Nanobody edits against a gammaproteobacterial DUF1904 domain-containing protein

Target sequence: MPHLRISGMERQHIMHMSTALIDTLARLVECPRDHFTIELQHTEFIFDDEMDANGYPMVEVLWFARDKLIQDEVATQITDAIRAQLANDDIDIGVRFTPLSQRDYYENGRHF

Starting nanobody (VHH): EVQLVESGGGLVQAGGSLRLSCVASGIDLSDHWTAWYRQPPGNERDWVATILLESTGYADSVKGRFTVSRDNAKNTLYLQMNSLEPEDTATYYCWDSKVPIWGQGTLVTVSS

Predicted starting complex, target first:
């Protein structure tokens, strides 16, 4: 049940990469495609009394964790997908993993 | 040495077709995120299309007219461009996720 929360990217870039990204992540994680969700978060970046000065793509992966090898590959695929959409190779791309526990994650009022 | 060499550009009338090729040497493209970009005269480089394995994505301006594909045996990325418009005039570049280098590109000029 991976949920990707993405900020610092335009809607169209996420839409354009989404099919290929879900295809490869579903294969890596061995989950059905319909277990994946992608959420665009509209955020404002602020630095030194300026708006929007140093924004960059940030992806948070909320998931029931896999081993480090799979996690590293997921991070690589997300990074490569975003890089394929951007003309600017200098921009940082962040990927962070937030593990869910069966005890603390509820769907429809029940935990796993 | 890793190289990406674009070819197949030229002068074509509006409504015409061209097929661009990108031959890679020193690196295998087969399971990489690869993409086509274009740089119109006097403008920034814009994303055109991406392919990963069998999954593809296209910029809105080219959907239905352009098709990206890859021949793994020839280590070659293709861009089939149909129904060309003057706005498609640009230098076209291929891109690979594992080697952030640009080739010299291939110029496509679409006249009315």
């Amino acid at each position: 049940m991976p949920h990707l929360r993405i900020s610092g990217m335009e809607r169209q870039h996420i839409m354009h990469m989404s099919t290929a990204l879900i295809d490869t992540l579903a294969r890596l994680v061995e989950c059905p495609r319909d277990h994946f969700t992608i959420e665009l978060q509209h955020t404002e970046f602020i630095f030194d009394d300026e708006m929007d000065a140093n924004g960059y793509p940030m992806v948070e992966v909320l998931w029931f964790a896999r081993d480090k090898l799979i996690q590293d590959e997921v991070a690589t695929q997300i990074t490569d997908a975003i890089r394929a959409q951007l003309a600017n190779d200098d921009i940082d791309i962040g990927v962070r993993f937030t593990p869910l526990s069966q005890r603390d994650y509820y769907e429809n009022g029940r935990h796993f | 040495e890793v190289q990406l060499v674009e070819s197949g550009g030229g002068l074509v009338q509006a409504g015409g077709s061209l097929r661009l090729s990108c031959v890679a040497s020193g690196i295998d493209l087969s399971d990489h995120w690869t993409a086509w970009y274009r740089q119109p005269p006097g403008n920034e480089r814009d994303w055109v299309a991406t392919i990963l394995l069998e999954s593809t994505g296209y910029a809105d301006s080219v959907k239905g007219r352009f098709t990206v594909s890859r021949d793994n045996a020839k280590n070659t990325l293709y861009l089939q461009m149909n129904s060309l418009e003057p706005e498609d005039t640009a230098t076209y570049y291929c891109w690979d996720s594992k080697v952030p280098i640009w080739g010299q590109g291939t110029l496509v000029t679409v006249s009315s």

The site lay mainly on two helical stretches of the target, His16 to Arg27 and Glu73 to Gln85, and on the following loop as far as Asp89. Numbering is sequential along each chain and follows no antibody scheme.

Initially, binder Trp33 in CDR1 spanned both helices and hydrogen-bonded to target Gln77. CDR2 met the first helix and CDR3 the second, while binder framework residues Tyr37 and Trp47 reached the region around target Ala84. All structures here, and all gains, losses and neutral effects, are computational estimates rather than measurements. Each candidate was made from the template, meaning the best design so far.

1. The edit p.Ser97Ala gave higher predicted affinity than the starting design. In CDR3, serine had rested against target Asp80, whereas alanine lay against Arg83 and Ala84. Binder Trp33 also reached target Ala84, and binder Trp95 gained a hydrogen bond to the target's Arg83 backbone. A small nonpolar side chain probably let the loop settle more closely on the helix. This candidate became the template.

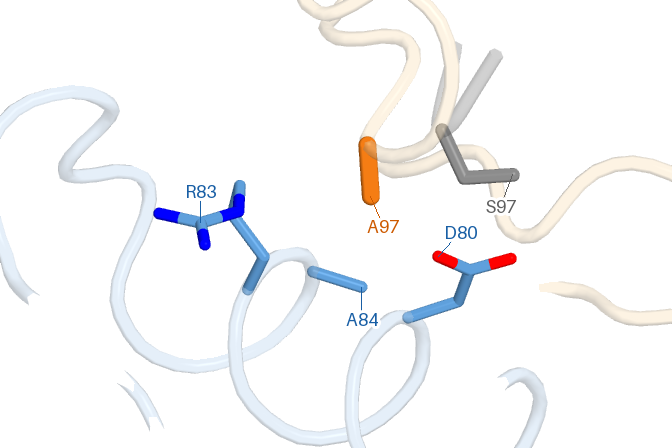
The p.Ser97Ala edit beside target Asp80, Arg83 and Ala84, with the old side chain gray, the new one orange and target residues blue. The close-ups each come from a single predicted structure, whose polar contacts are dashed; only those that persist from model to model count as bonds in the text.

2. With p.Ala35Thr + p.Ser55Arg + p.Ala97Pro, predicted affinity was far lower, and the template stayed. No reliable complex was obtained. Binder Ser55 in CDR2 had hydrogen-bonded to target Asp23, while binder Ala35 in CDR1 had only grazed target Ala84. Arginine may have been too long for the serine's place, or proline may have distorted CDR3, but the effects could not be separated.

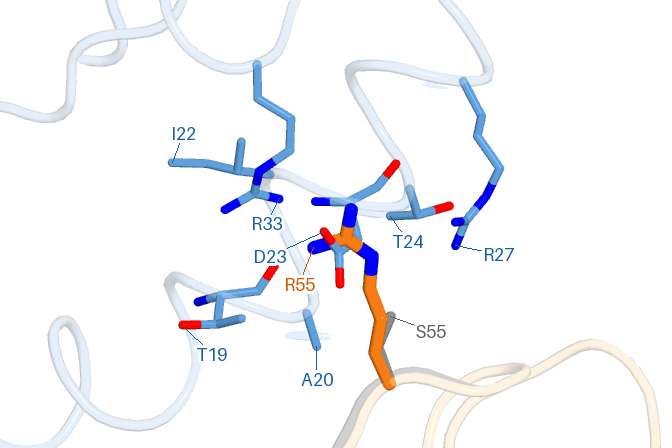
The p.Ser55Arg edit, overlaid on the earlier pose, near target Ala20, Asp23 and Arg27.

3. Predicted affinity was much lower for p.Tyr58Phe + p.Ala97Val, and neither edit was kept. Both aromatic residues at CDR2 position 58 merely brushed target His16. Valine retained alanine's partners and added target Asp80, but binder Trp95 lost its backbone hydrogen bond, and binder Lys98 and Pro100 lost packing. The branched side chain may have wedged CDR3 away from the helix.

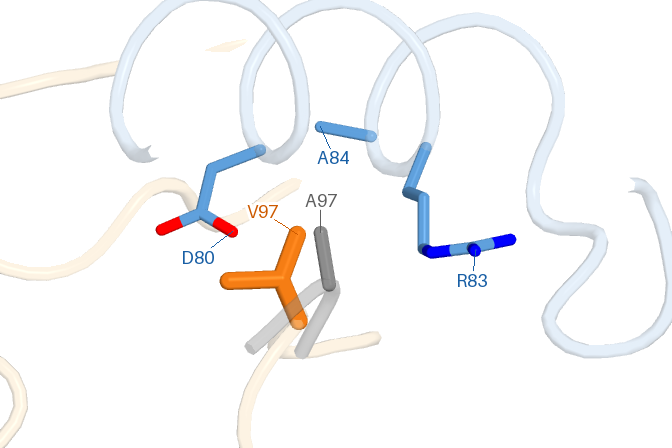
The p.Ala97Val edit with target Asp80, Arg83 and Ala84.

4. The candidate p.Trp33His + p.Leu52Asn + p.Lys98Thr had far lower predicted affinity and was dropped. It could not be placed on the target with confidence. In the template, Trp33 had covered target Ala20, Leu21, Asp80, Ala81 and Ala84, binder Leu52 had touched target Thr24, and binder Lys98 had formed a salt bridge with target Asp80. Removing nonpolar surface and a charge pair together plausibly undermined the interface.

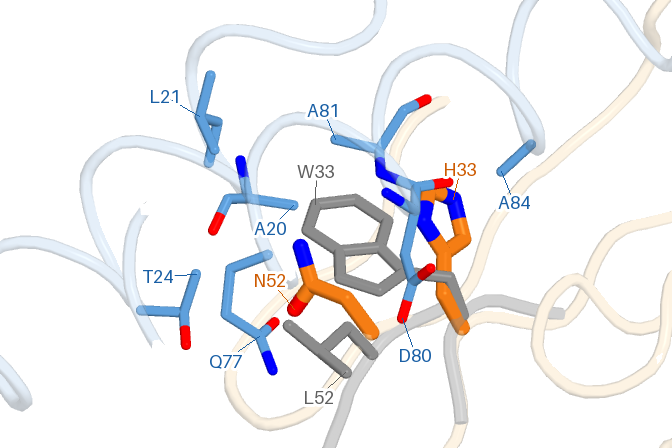
The p.Trp33His + p.Leu52Asn edits, overlaid on the earlier pose, near target Leu21, Thr24 and Gln77.

5. Combining p.Ala59His + p.Ala97Val left predicted affinity far lower, so the template held. Histidine in CDR2 made fuller contact with target His16 than alanine had. Valine again reached target Asp80, while the binder again lost the Trp95 hydrogen bond and Lys98 packing. The repetition pointed to valine as the likely cause, although it was never tested alone.

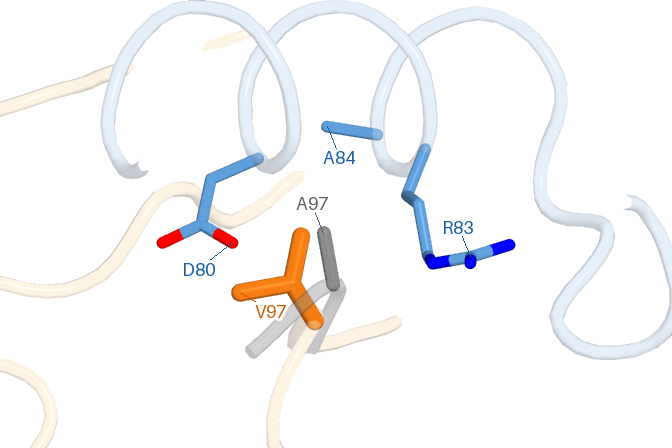
Target Asp80, Arg83 and Ala84 around the p.Ala97Val edit.

6. On its own, p.Trp95Glu made predicted affinity much lower and was discarded. This CDR3 tryptophan had lain against target Arg83, Ala84 and Ala87 and hydrogen-bonded to the Arg83 backbone. Glutamate gave up those contacts and put a negative charge near target Asp89. Repulsion and lost nonpolar surface probably outweighed a new hydrogen bond from binder Trp102 to that aspartate.

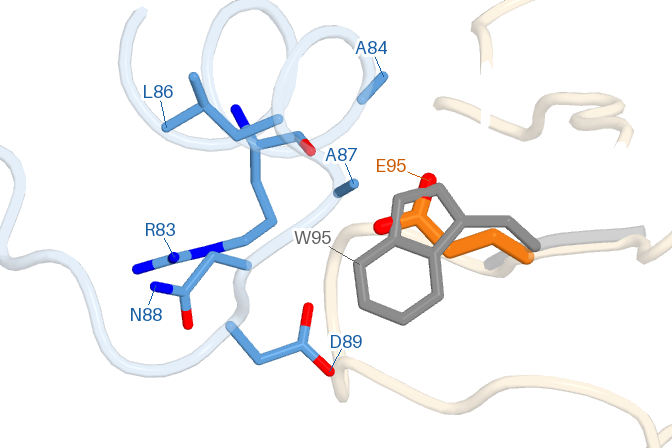
The p.Trp95Glu edit near target Arg83, Ala84, Ala87 and Asp89.

7. Far lower predicted affinity followed p.Trp33Leu + p.Tyr58Thr, which were not retained. The binding geometry was uncertain. Because binder Tyr58 had scarcely met the target, the loss of Trp33 was the likelier explanation: leucine is hydrophobic, but lacks both the broad ring and the donor for a hydrogen bond to target Gln77.

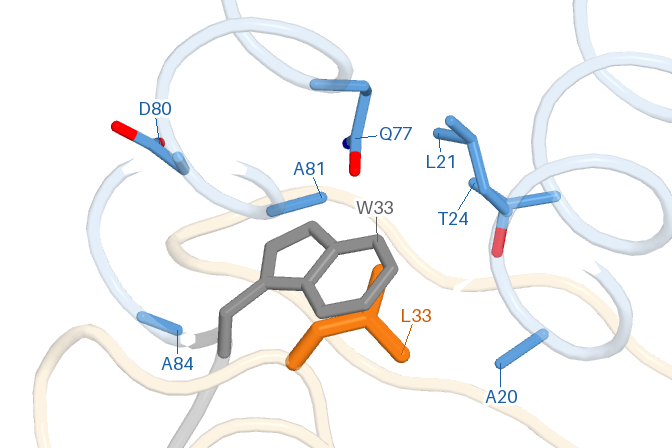
The p.Trp33Leu edit, overlaid on the earlier pose, among target Ala20, Leu21, Gln77 and Ala81.

8. After p.Lys98Arg, predicted affinity was about the same, and the template kept lysine. Both CDR3 side chains leaned on target Asp80 and formed a salt bridge with it, so either positive residue appeared to serve. An added contact between binder Ala97 and that aspartate brought no evident benefit.

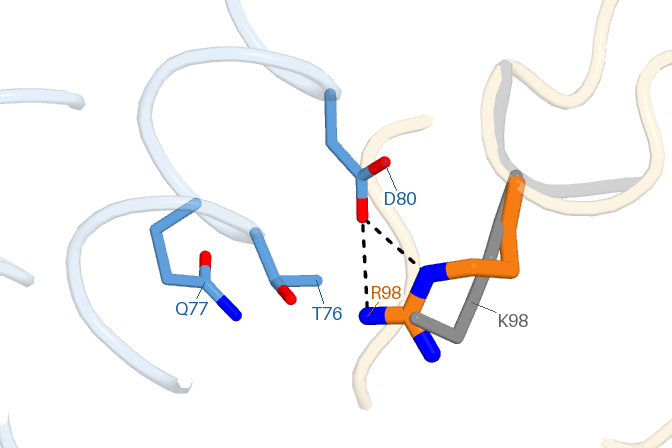
The p.Lys98Arg edit beside target Thr76, Gln77 and Asp80.

9. For p.Tyr58His + p.Trp95Glu + p.Ala97Tyr, predicted affinity was far lower, and the candidate was set aside. No dependable pose emerged. Binder Glu95 had already been unfavorable alone, and tyrosine may have overfilled the space that binder Ala97 occupied against target Arg83 and Ala84.

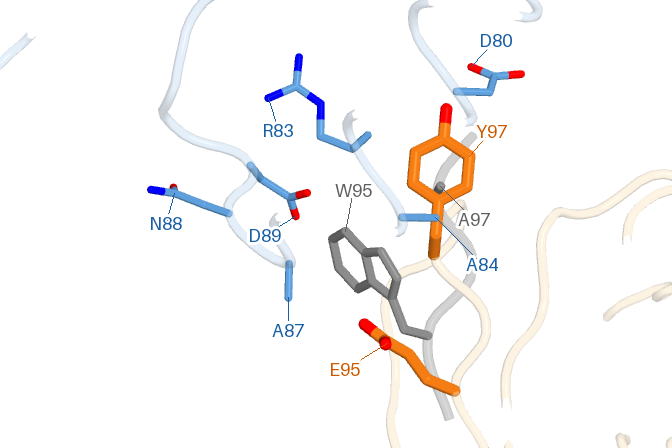
The p.Trp95Glu + p.Ala97Tyr edits with target Asp80, Arg83, Ala84 and Asp89.

10. Together, p.Ser55Thr + p.Gly57Ser + p.Lys98Arg produced higher predicted affinity, and all entered the template. In CDR2, threonine preserved the hydrogen bond to target Asp23 and contact with Ala20, while also reaching Thr19. Serine hydrogen-bonded to the backbone of target His16, a residue glycine had hardly contacted. Arginine maintained the salt bridge. Since that edit had been neutral alone, the gain probably came from one or both CDR2 edits.

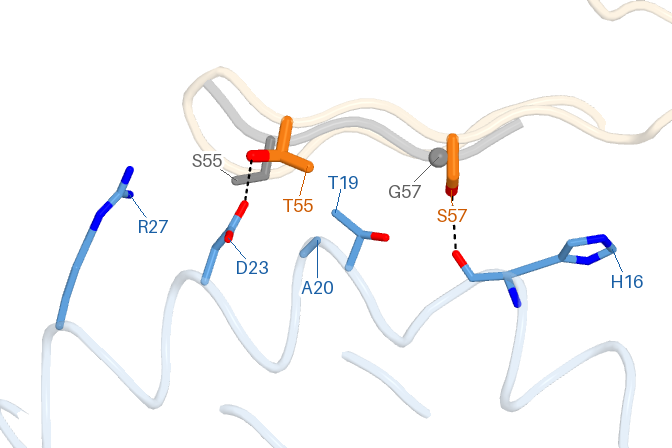
The p.Ser55Thr + p.Gly57Ser edits beside target His16, Thr19, Ala20 and Asp23.

11. Predicted affinity was lower with p.Trp33Thr + p.Leu52Met + p.Ala97Gly, so none carried forward. Of tryptophan's target partners, threonine kept only Asp80, and glycine surrendered nearly all of alanine's packing. Binder Thr55 also lost its hydrogen bond to target Asp23. Methionine extended from CDR2 to target Leu21 and Ala81, perhaps partly filling the space tryptophan had vacated.

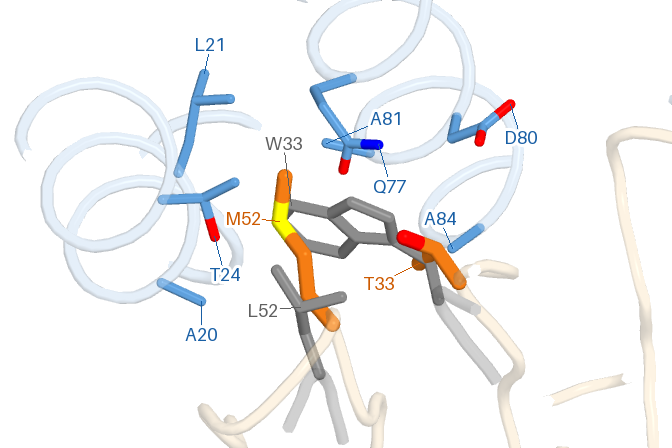
The p.Trp33Thr + p.Leu52Met edits among target Leu21, Thr24, Asp80 and Ala81.

12. The single edit p.Trp33Val resulted in far lower predicted affinity and was rejected. Valine touched only target Asp80, leaving no hydrogen bond to Gln77. CDR2 contacts shifted too: binder Leu52 reached target Leu21, and binder Thr55 exchanged its hydrogen bond to target Asp23 for one to the Ala20 backbone. This isolated the importance of binder Trp33, whose ring apparently bridged the helices as a short side chain could not.

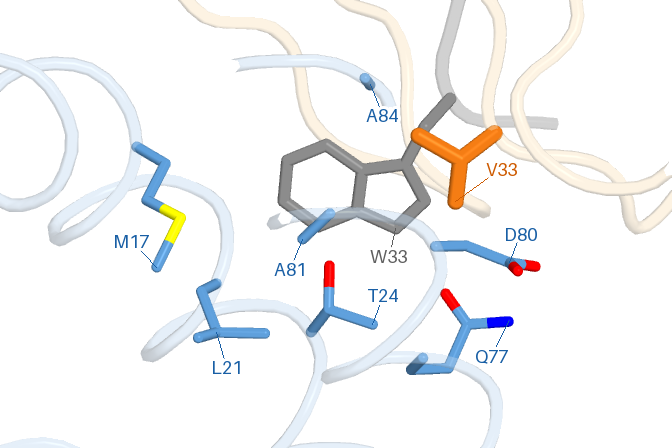
The p.Trp33Val edit with target Leu21, Gln77, Asp80 and Ala81.

13. Introducing p.Ser57Asp led to lower predicted affinity, and serine stayed. Aspartate contacted and hydrogen-bonded to target His16, but serine's bond to that residue's backbone was gone. A hydroxyl can donate a hydrogen bond where a carboxylate cannot, and removing water from a charged group may have added a cost.

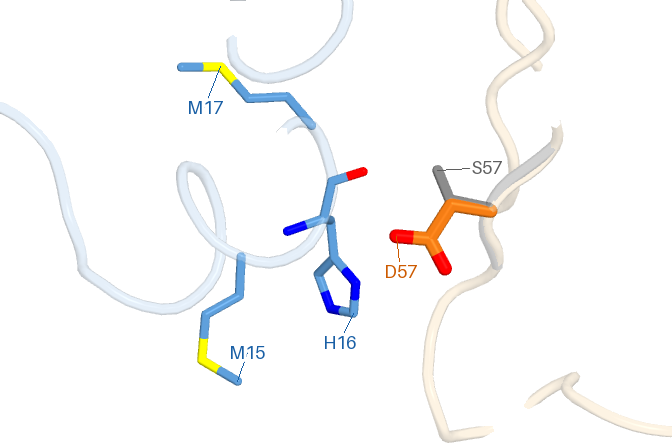
The p.Ser57Asp edit near target Met15, His16 and Met17.

14. Predicted affinity was essentially unchanged by p.Tyr58Glu, which was not adopted. Like tyrosine, glutamate made only glancing contact with target His16. Tolerance of such different chemistry suggested that this CDR2 side chain contributed little to the interface.

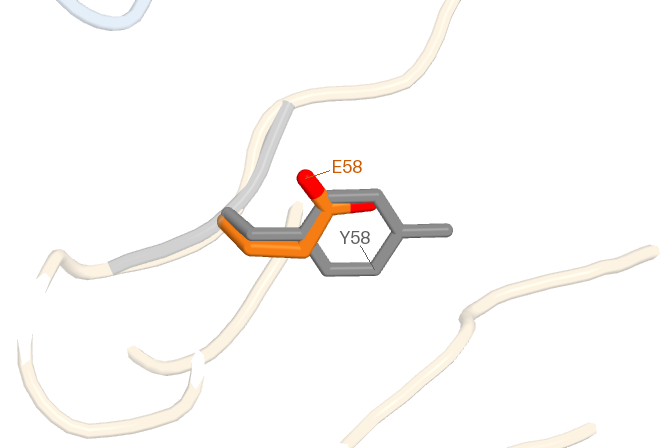
The p.Tyr58Glu edit, with no target residue close enough to be drawn.

15. The pair p.Leu52Ile + p.Leu53Lys gave much lower predicted affinity, leaving the template in place. Its position on the target was unresolved, so contacts could not explain the result. Binder Leu52 had rested on target Ala20 and Thr24, and binder Leu53 had skimmed target Arg27. Isoleucine's branching may have fitted poorly, or the arginine may have repelled lysine.

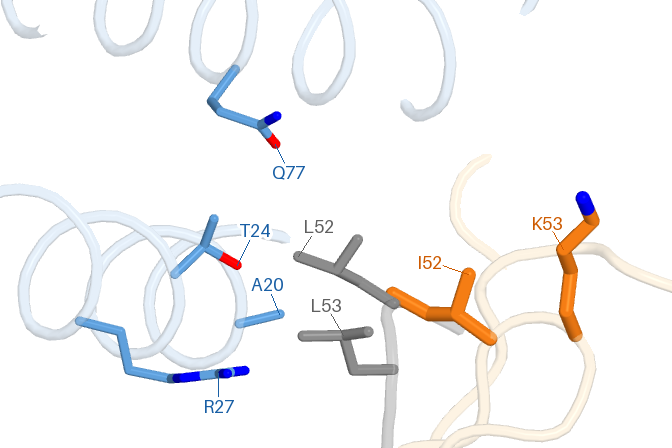
The p.Leu52Ile + p.Leu53Lys edits, overlaid on the earlier pose, near target Ala20, Thr24 and Arg27.

16. With p.Trp95Leu + p.Pro100Arg, predicted affinity was higher, and both CDR3 edits were kept. Leucine lost tryptophan's backbone hydrogen bond and only lightly touched target Arg83 and Ala84. Where proline had made little contact, arginine lay along target Arg83, despite their like charges, and hydrogen-bonded to the Asp89 backbone. Binder Trp102 also bonded to target Asp89. These gains may have repaid the lost ring, with leucine avoiding the repulsion suspected for glutamate, but neither edit was tested alone.

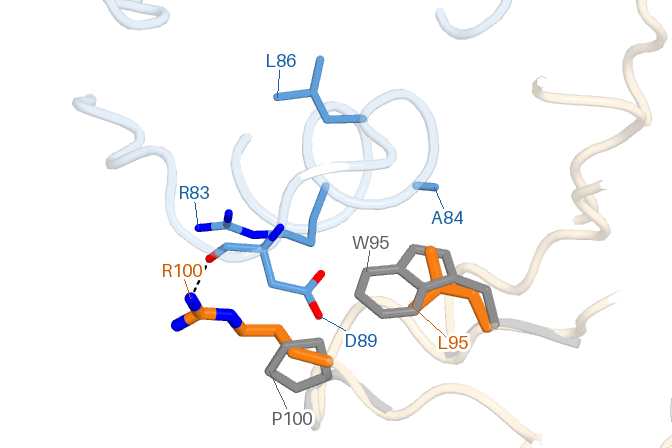
The p.Trp95Leu + p.Pro100Arg edits beside target Arg83, Ala84, Leu86 and Asp89.

Candidate 16 was the best overall, with a confidently modelled interface and far higher predicted affinity than the start. It carried p.Ser55Thr + p.Gly57Ser + p.Trp95Leu + p.Ser97Ala + p.Lys98Arg + p.Pro100Arg.

Final nanobody: EVQLVESGGGLVQAGGSLRLSCVASGIDLSDHWTAWYRQPPGNERDWVATILLETTSYADSVKGRFTVSRDNAKNTLYLQMNSLEPEDTATYYCLDARVRIWGQGTLVTVSS

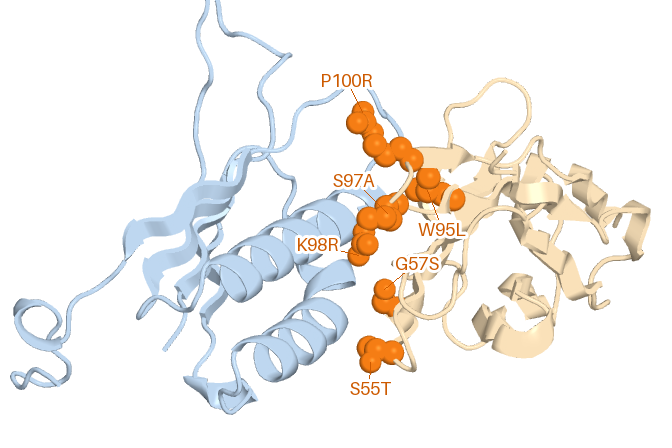
The final complex, with the target pale blue, the binder pale orange and side chains that differ from the start as orange spheres.

The predictions favored a binder with Trp33 across both helices, a small alanine at 97, and lysine or arginine at 98 facing target Asp80. Along the first helix, they favored retaining binder Leu52 and placing small hydroxyl residues, Thr55 and Ser57, within reach of target Asp23 and the His16 backbone. Near the target loop, binder Leu95 and Arg100 were favored as a pair. Binder Tyr37 and Trp47 supplied framework contacts but were never varied. The predictions argued against shrinking binder residue 33 or placing an acid at 57 or 95 and, less directly, against anything bulkier than alanine at 97.